# A minibinder for a Streptosporangiales siderophore-interacting protein

The binder covers a surface made of the target's N-terminal helical region and the strands and loops beside it, where aromatic side chains lie among positively charged ones. The target is a siderophore-interacting protein from Streptosporangiales, possibly just one domain of it. All structures and binding outcomes here come from computation, and none has been measured.

Target sequence: MARTMRDRLFGKYAMEGTVTVAEQVTSAMRRIRLETSQPVAFPYTPGQPVRIQLKDPLSVLGLLRPADTLRTYTIWDLDPARTAIELRIHLYDGDGIGLTWARAARPRNRVTFW

Starting binder, 80 residues: SNNDFHLALQDAQDMLQILKEDPGDPAMAQLFISMVTMSRDVELIRALSPEEKEIAIRTFAKYGTPEEKRIFRELMAEAN

Structure prediction before any mutation:
Amino acid sequence: MARTMRDRLFGKYAMEGTVTVAEQVTSAMRRIRLETSQPVAFPYTPGQPVRIQLKDPLSVLGLLRPADTLRTYTIWDLDPARTAIELRIHLYDGDGIGLTWARAARPRNRVTFW
Amino acid sequence: SNNDFHLALQDAQDMLQILKEDPGDPAMAQLFISMVTMSRDVELIRALSPEEKEIAIRTFAKYGTPEEKRIFRELMAEAN
């Protein structure tokens, strides 16, 4: 019952996008551009975060380690049509799931975000 | 405003009920936080019960980024 309501809420509000750019801006800075089929439909404020789903929160691992299913990034820019989200991600030393995703992301990768 | 994003009051209340029953659900906590901070709906905040506001406050305190906490404090102040 609660899991069905949880799935409905995520299904209604989680957004889907596609990586369209993934490139190095500097040796330590990754640019990732996400594009959606529809406008994101929220106001942009400098410093506004977005949460990227890196693992399914309803998978076995996601249920056991919920904090390891997503990472929060700051929206660098949101275009006037609100269909393209720009991220700039600092690649410090480490191998956490957020850094792994940022390094591995390629055009045409699909992303769930909120 | 020109913000087309809408968080339905009942959906916000359903999220808060889930968080009341499972305060350690970080994915639901962060969905709630993201939807509140994207919608910026002061009237939704006004419509929450005192208990719902308390759950929202502790959810933002535990899972919100500094910027999300700042946004929420402004929404709460305006809703008051």
């Amino acid at each position: 019952m609660a899991r069905t309501m949880r799935d409905r809420l995520f299904g209604k509000y989680a957004m889907e996008g596609t990586v369209t750019v993934a490139e190095q801006v500097t040796s330590a800075m990754r640019r990732i551009r996400l594009e959606t089929s529809q406008p994101v439909a929220f106001p942009y404020t400098p410093g506004q975060p977005v949460r990227i789903q890196l693992k399914d929160p309803l998978s076995v691992l996601g249920l056991l380690r919920p904090a390891d299913t997503l990472r929060t990034y700051t929206i660098w820019d949101l275009d006037p049509a609100r269909t393209a989200i720009e991220l700039r991600i600092h690649l410090y030393d480490g191998d956490g799931i957020g850094l792994t995703w940022a390094r591995a992301a390629r055009p045409r990768n699909r992303v769930t975000f909120w | 405003s020109n913000n087309d994003f809408h968080l339905a009051l009942q959906d916000a209340q359903d999220m808060l009920q889930i968080l009341k029953e499972d305060p350690g659900d970080p994915a639901m906590a962060q969905l709630f936080i993201s939807m509140v901070t994207m919608s910026r709906d002061v009237e939704l905040i006004r419509a929450l019960s005192p208990e719902e506001k308390e759950i929202a406050i502790r959810t933002f305190a535990k899972y919100g980024t500094p910027e999300e906490k700042r946004i929420f404090r402004e929404l709460m102040a305006e809703a008051n």

Each step makes replacements in the parent, the best binder so far, and is compared with it.

## 1. D4E/L31G/S34D

Against the parent, D4E/L31G/S34D loses heavily on predicted affinity. In the parent, D4 forms a salt bridge with target R82, L31 packs against target L9, F10 and W114, and S34 hydrogen-bonds to target R51. The variant has no reliable pose. Glycine removes nonpolar bulk and destabilizes helices, making L31G a plausible but unisolated cause.

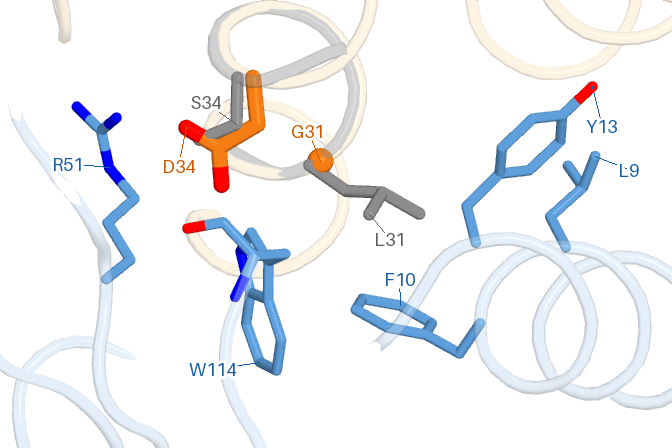
L31G and S34D laid onto the parent's pose near target L9, F10, R51 and W114, with old side chains gray, new ones orange and target residues blue. Here and below, any dashes link polar atoms that lie close in one sampled model; the discussion ignores those that don't recur across predictions.

## 2. M35A

Computed against the parent, M35A is about flat for binding. Binder M35, in helix 2, rests on target Y13 and W114, while alanine makes no lasting contact. That packing seems dispensable here, but the parent stays.

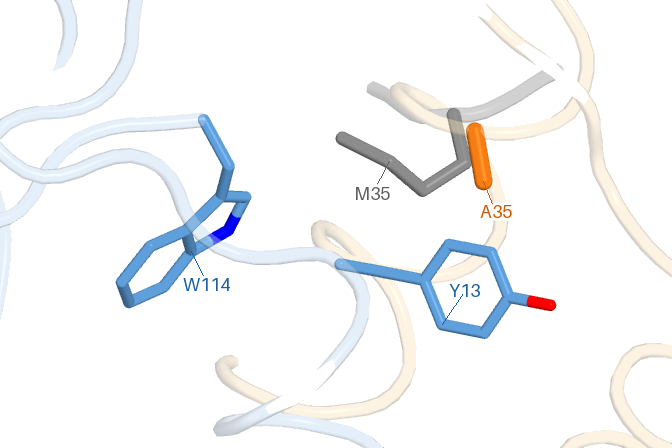
M35A with target Y13 and W114.

## 3. D11Y

Relative to the parent, D11Y makes the predicted interaction much weaker. Binder D11, in helix 1, forms salt bridges with target R8 and K12 and a hydrogen bond with target Y13. With tyrosine, the binder cannot be placed with confidence. A bulky neutral ring probably suits this positive site poorly.

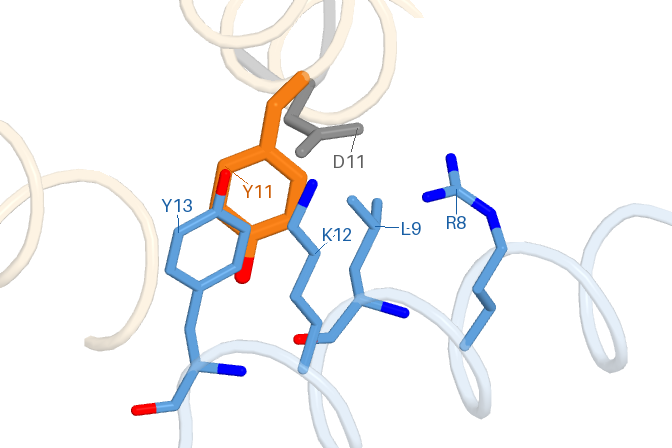
D11Y laid onto the parent's pose, with target R8, L9, K12 and Y13.

## 4. I18G/S34L

With I18G/S34L, predicted binding goes down sharply. The parent's I18 lies against target M5 and R6, and its S34 bonds to target R51 beside W114. Glycine gives up the packing side chain and leucine the hydroxyl. Either could matter, and no dependable pose emerges to tell them apart.

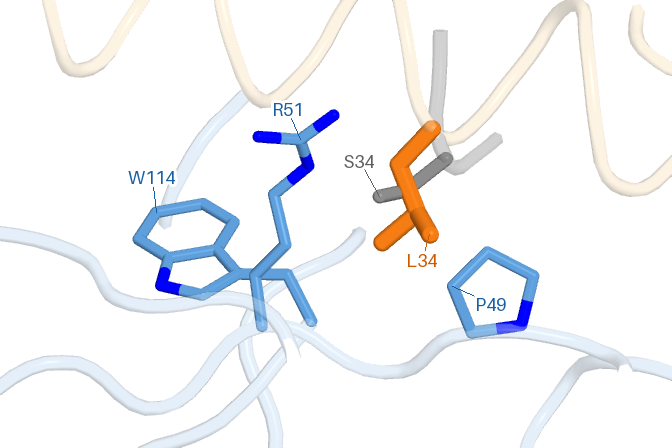
S34L with target P49, R51 and W114.

## 5. M38R/E68S

The modelled grip of M38R/E68S stays about the same. At binder position 38, arginine keeps methionine's contact with target F42, loses target M15, and hydrogen-bonds to the target's W114 backbone. Serine gives up E68's salt bridge with target R51 and packing on P49, and binder S34 loses its contacts too. The new bond may offset these losses. The parent stays.

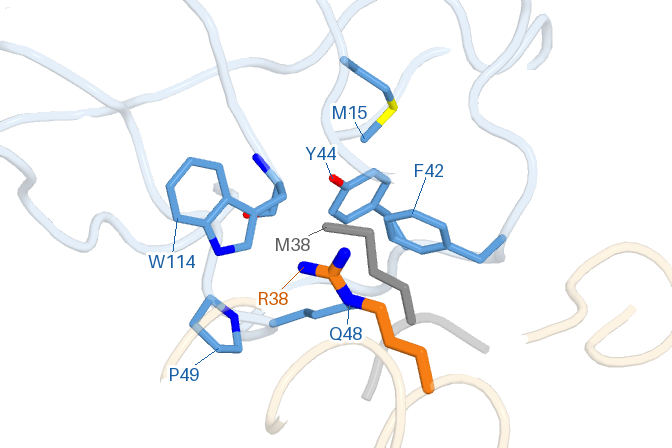
M38R with target M15, F42 and W114.

## 6. T65V

Given T65V, the binder is expected to bind better. Its loop residue T65 only grazes target P49, R51 and T72, whereas valine packs against P49. Swapping a hydroxyl for a methyl likely suits the nonpolar proline ring. Binder D22 also gains a salt bridge with target R6. This variant becomes the parent.

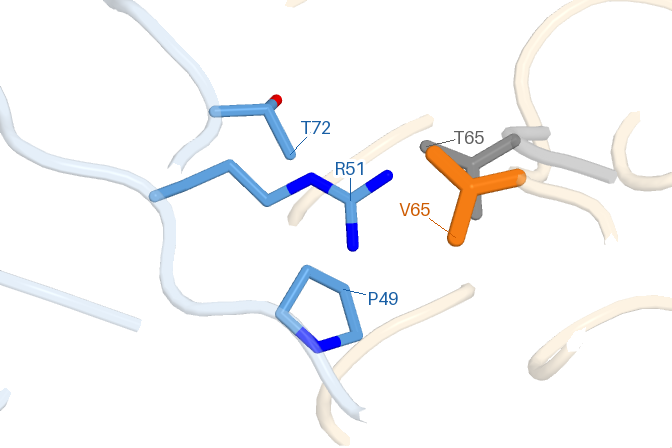
T65V with target P49, R51 and T72.

## 7. M38Q

Against the parent, M38Q loses on predicted affinity. Glutamine, at the end of binder helix 2, keeps methionine's contact with target F42 but not with target M15, and the binder's D22 bridge disappears. Reduced nonpolar packing may contribute.

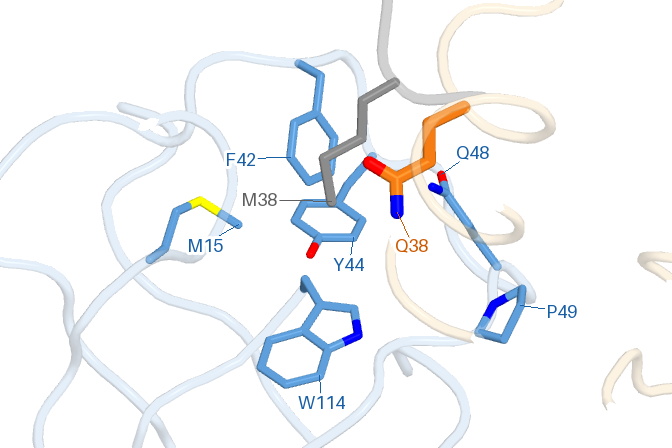
M38Q with target M15, F42 and W114.

## 8. P50K/V65T

The computed outcome of P50K/V65T is strongly negative for binding. Restoring threonine undoes the packing on target P49, and binder Q30 loses its hydrogen bond to target R51. Binder position 50, in helix 4, has no stable target contact with either residue, so any effect of lysine is probably indirect.

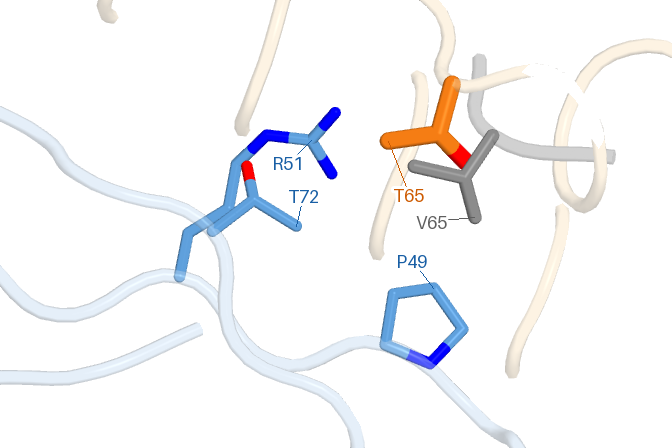
V65T with target P49, R51 and T72.

## 9. L31M/E67Y

Relative to the parent, L31M/E67Y makes the predicted interaction stronger. Flexible methionine keeps leucine's contacts with target F10 and W114 and trades target L9 for Y13 and A14. In binder helix 5, E67 touches only target G47, while tyrosine spreads across target G47, Q48 and P49 and hydrogen-bonds to T45 and Q48. Either replacement could supply the gain, and both enter the parent.

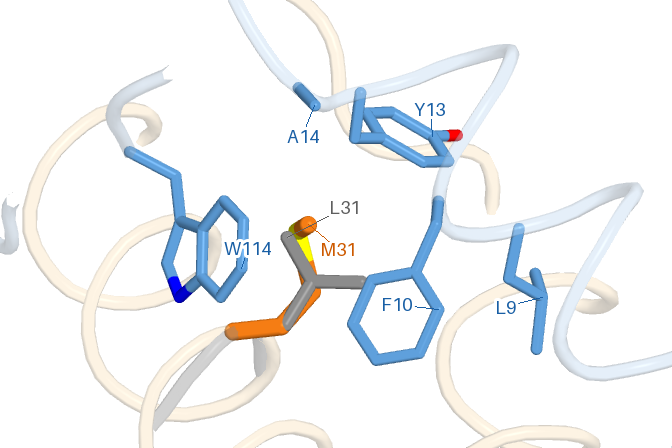
L31M with target L9, F10, Y13, A14 and W114.

## 10. M38Q

With M38Q in this parent, predicted binding goes down. As in step 7, contact with target M15 and the binder's D22 bridge are lost. Binder Q30 also loses a hydrogen bond to target T72.

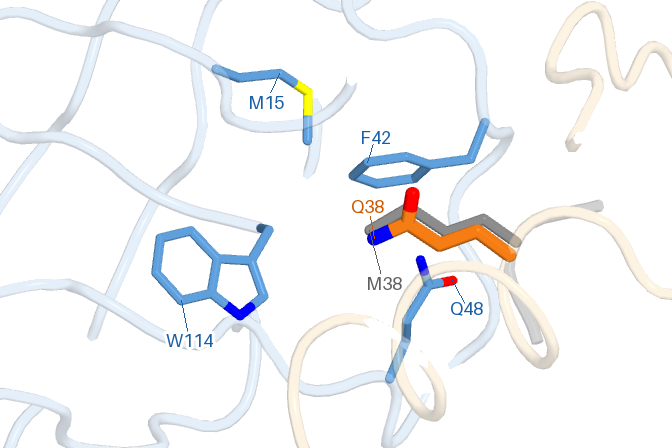
M38Q with target M15, F42, Q48 and W114.

## 11. I33T/K53R/I57R

The modelled grip of I33T/K53R/I57R loosens greatly. Binder position 33 only brushes target R51 before and after, and positions 53 and 57 in helix 4 make no persistent contact. Elsewhere, binder A8, D22 and Q30 lose polar links to the target. Disturbed packing within the binder is possible, but direct contacts do not explain the drop.

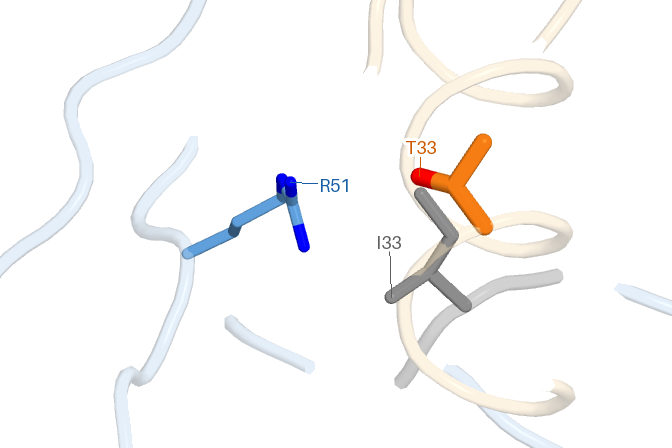
I33T with target R51.

## 12. A8P

Given A8P, the binder is expected to bind worse. The backbone of its loop residue A8 hydrogen-bonds to target Y13, while proline only skims target K12 and Y13. Proline lacks an amide hydrogen and restricts the backbone, either of which could break that bond.

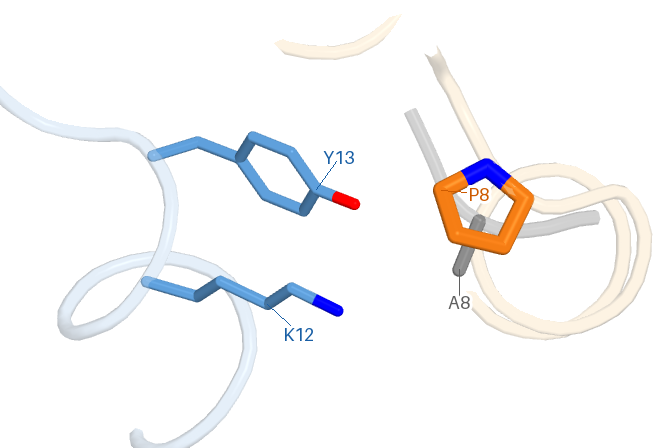
A8P with target K12 and Y13.

## 13. I33T/M38Q/K69R

Against the parent, I33T/M38Q/K69R wins on predicted affinity. Binder T33 still only grazes target R51, Q38 keeps F42 but loses target M15, and position 69 remains without a steady contact. Binder N2 gains a backbone hydrogen bond to target R82, and Y67 now packs against target T45 instead of bonding to it. These contacts do not clearly explain the gain, especially as M38Q alone fares worse. All three replacements enter the parent together.

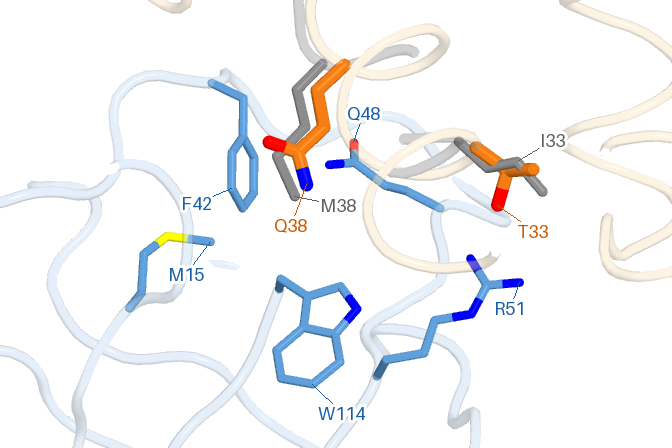
M38Q and I33T with target M15, F42, R51 and W114.

## 14. D4S

The computed outcome of D4S is negative for binding. In the parent's N-terminal loop, D4 forms a salt bridge with target R82 and both packs and pairs backbones with target A41. Serine hardly reaches A41, and binder N2 and F5 lose backbone bonds as well. The charge probably anchors this loop.

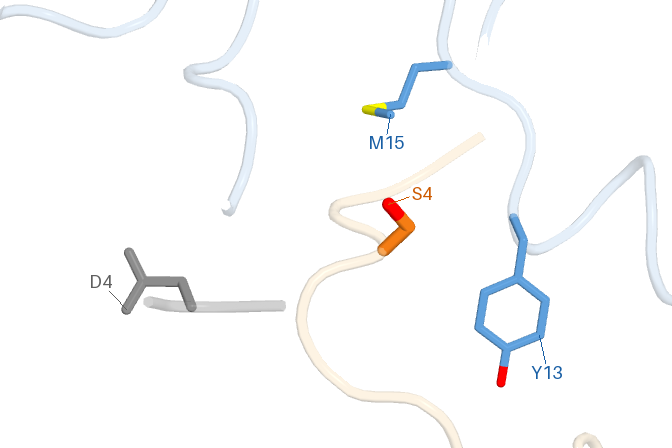
D4S, with the old binder laid onto the new pose, near target Y13 and M15.

## 15. D4A

Relative to the parent, D4A makes the predicted interaction weaker. Alanine holds none of aspartate's contacts, and binder N2, N3 and F5 lose contacts with target R82, P43 and Y13, respectively. This again suggests that the acid positions its neighbors.

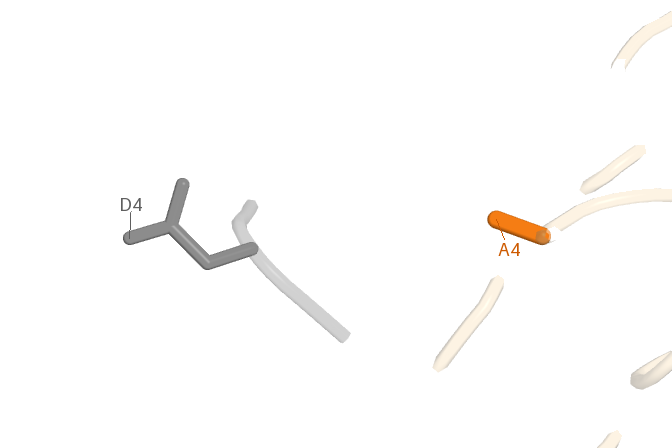
D4A, with the old binder laid onto the new pose and no target residue close enough to draw.

## 16. N3H/D14E

With N3H/D14E, predicted binding goes down. Glutamate keeps binder D14's packing on target M5 and adds a salt bridge with target R8. Histidine largely loses N3's contact with target P43, and binder D4 and F5 lose their backbone pairing with target A41. Loosening the loop may outweigh the new bridge.

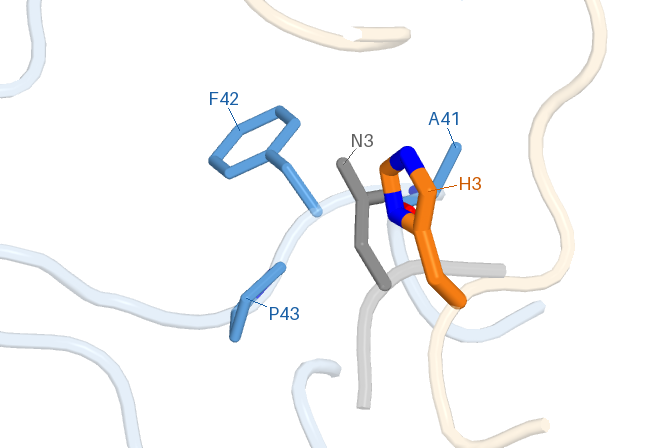
N3H with target A41, F42 and P43.

## 17. D14Y/Q30A/S34K

The modelled grip of D14Y/Q30A/S34K loosens greatly. Tyrosine keeps target M5 and adds packing on L9 and a hydrogen bond to the target's A2 backbone. However, alanine loses binder Q30's bonds to target R51 and T72. Lysine packs against target F42 and W114 but loses S34's bond to R51 and brings like charge near it. The changes around R51 are a likely cause, though the binder's N-terminal loop also loses contacts.

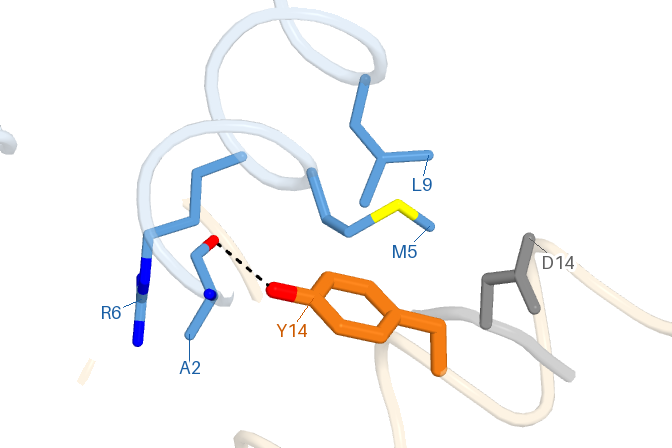
D14Y with target A2, M5, R6 and L9.

## The resulting design

The best design comes from step 13 and carries L31M/I33T/M38Q/T65V/E67Y/K69R. It is predicted to bind far better than the start, with a confidently modelled interface.

Final sequence: SNNDFHLALQDAQDMLQILKEDPGDPAMAQMFTSMVTQSRDVELIRALSPEEKEIAIRTFAKYGVPYERRIFRELMAEAN

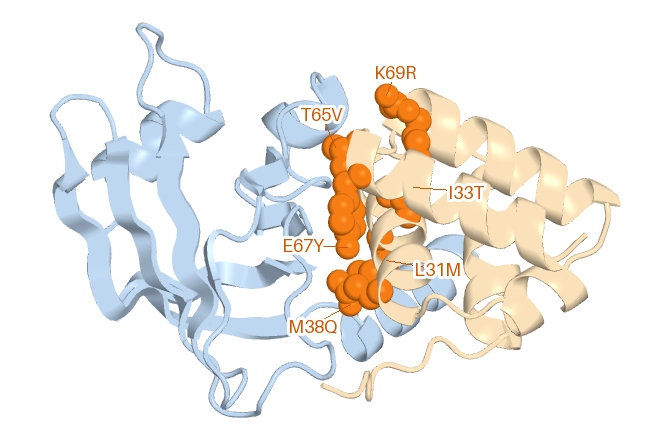
The final complex, with the target pale blue, the binder pale orange and side chains that differ from the start as orange spheres.

## What this target wants

The predictions favor aspartate at binder positions 4 and 11, facing target R82 and K12, and an N-terminal loop whose backbone can bond to target A41 and Y13.

They favor nonpolar side chains at binder positions 15, 18, 28 and 31, covering the target's M5, L9, F10, Y13 and W114, with hydrogen-bonding Q30 and S34 beside target R51. Support here comes from contacts and combined replacements. Near target P49, binder V65 helps on its own, while Y67 helps as part of a pair with M31. Binder position 35 tolerates alanine, and the outcome with Q38 depends on its companions.

The predictions argue against removing the charge at binder position 4, tyrosine at 11 and proline at 8. Less directly, they disfavor glycine in the contacting helices, losing the hydrogen bonds to target R51, and adding positive residues to binder helix 4.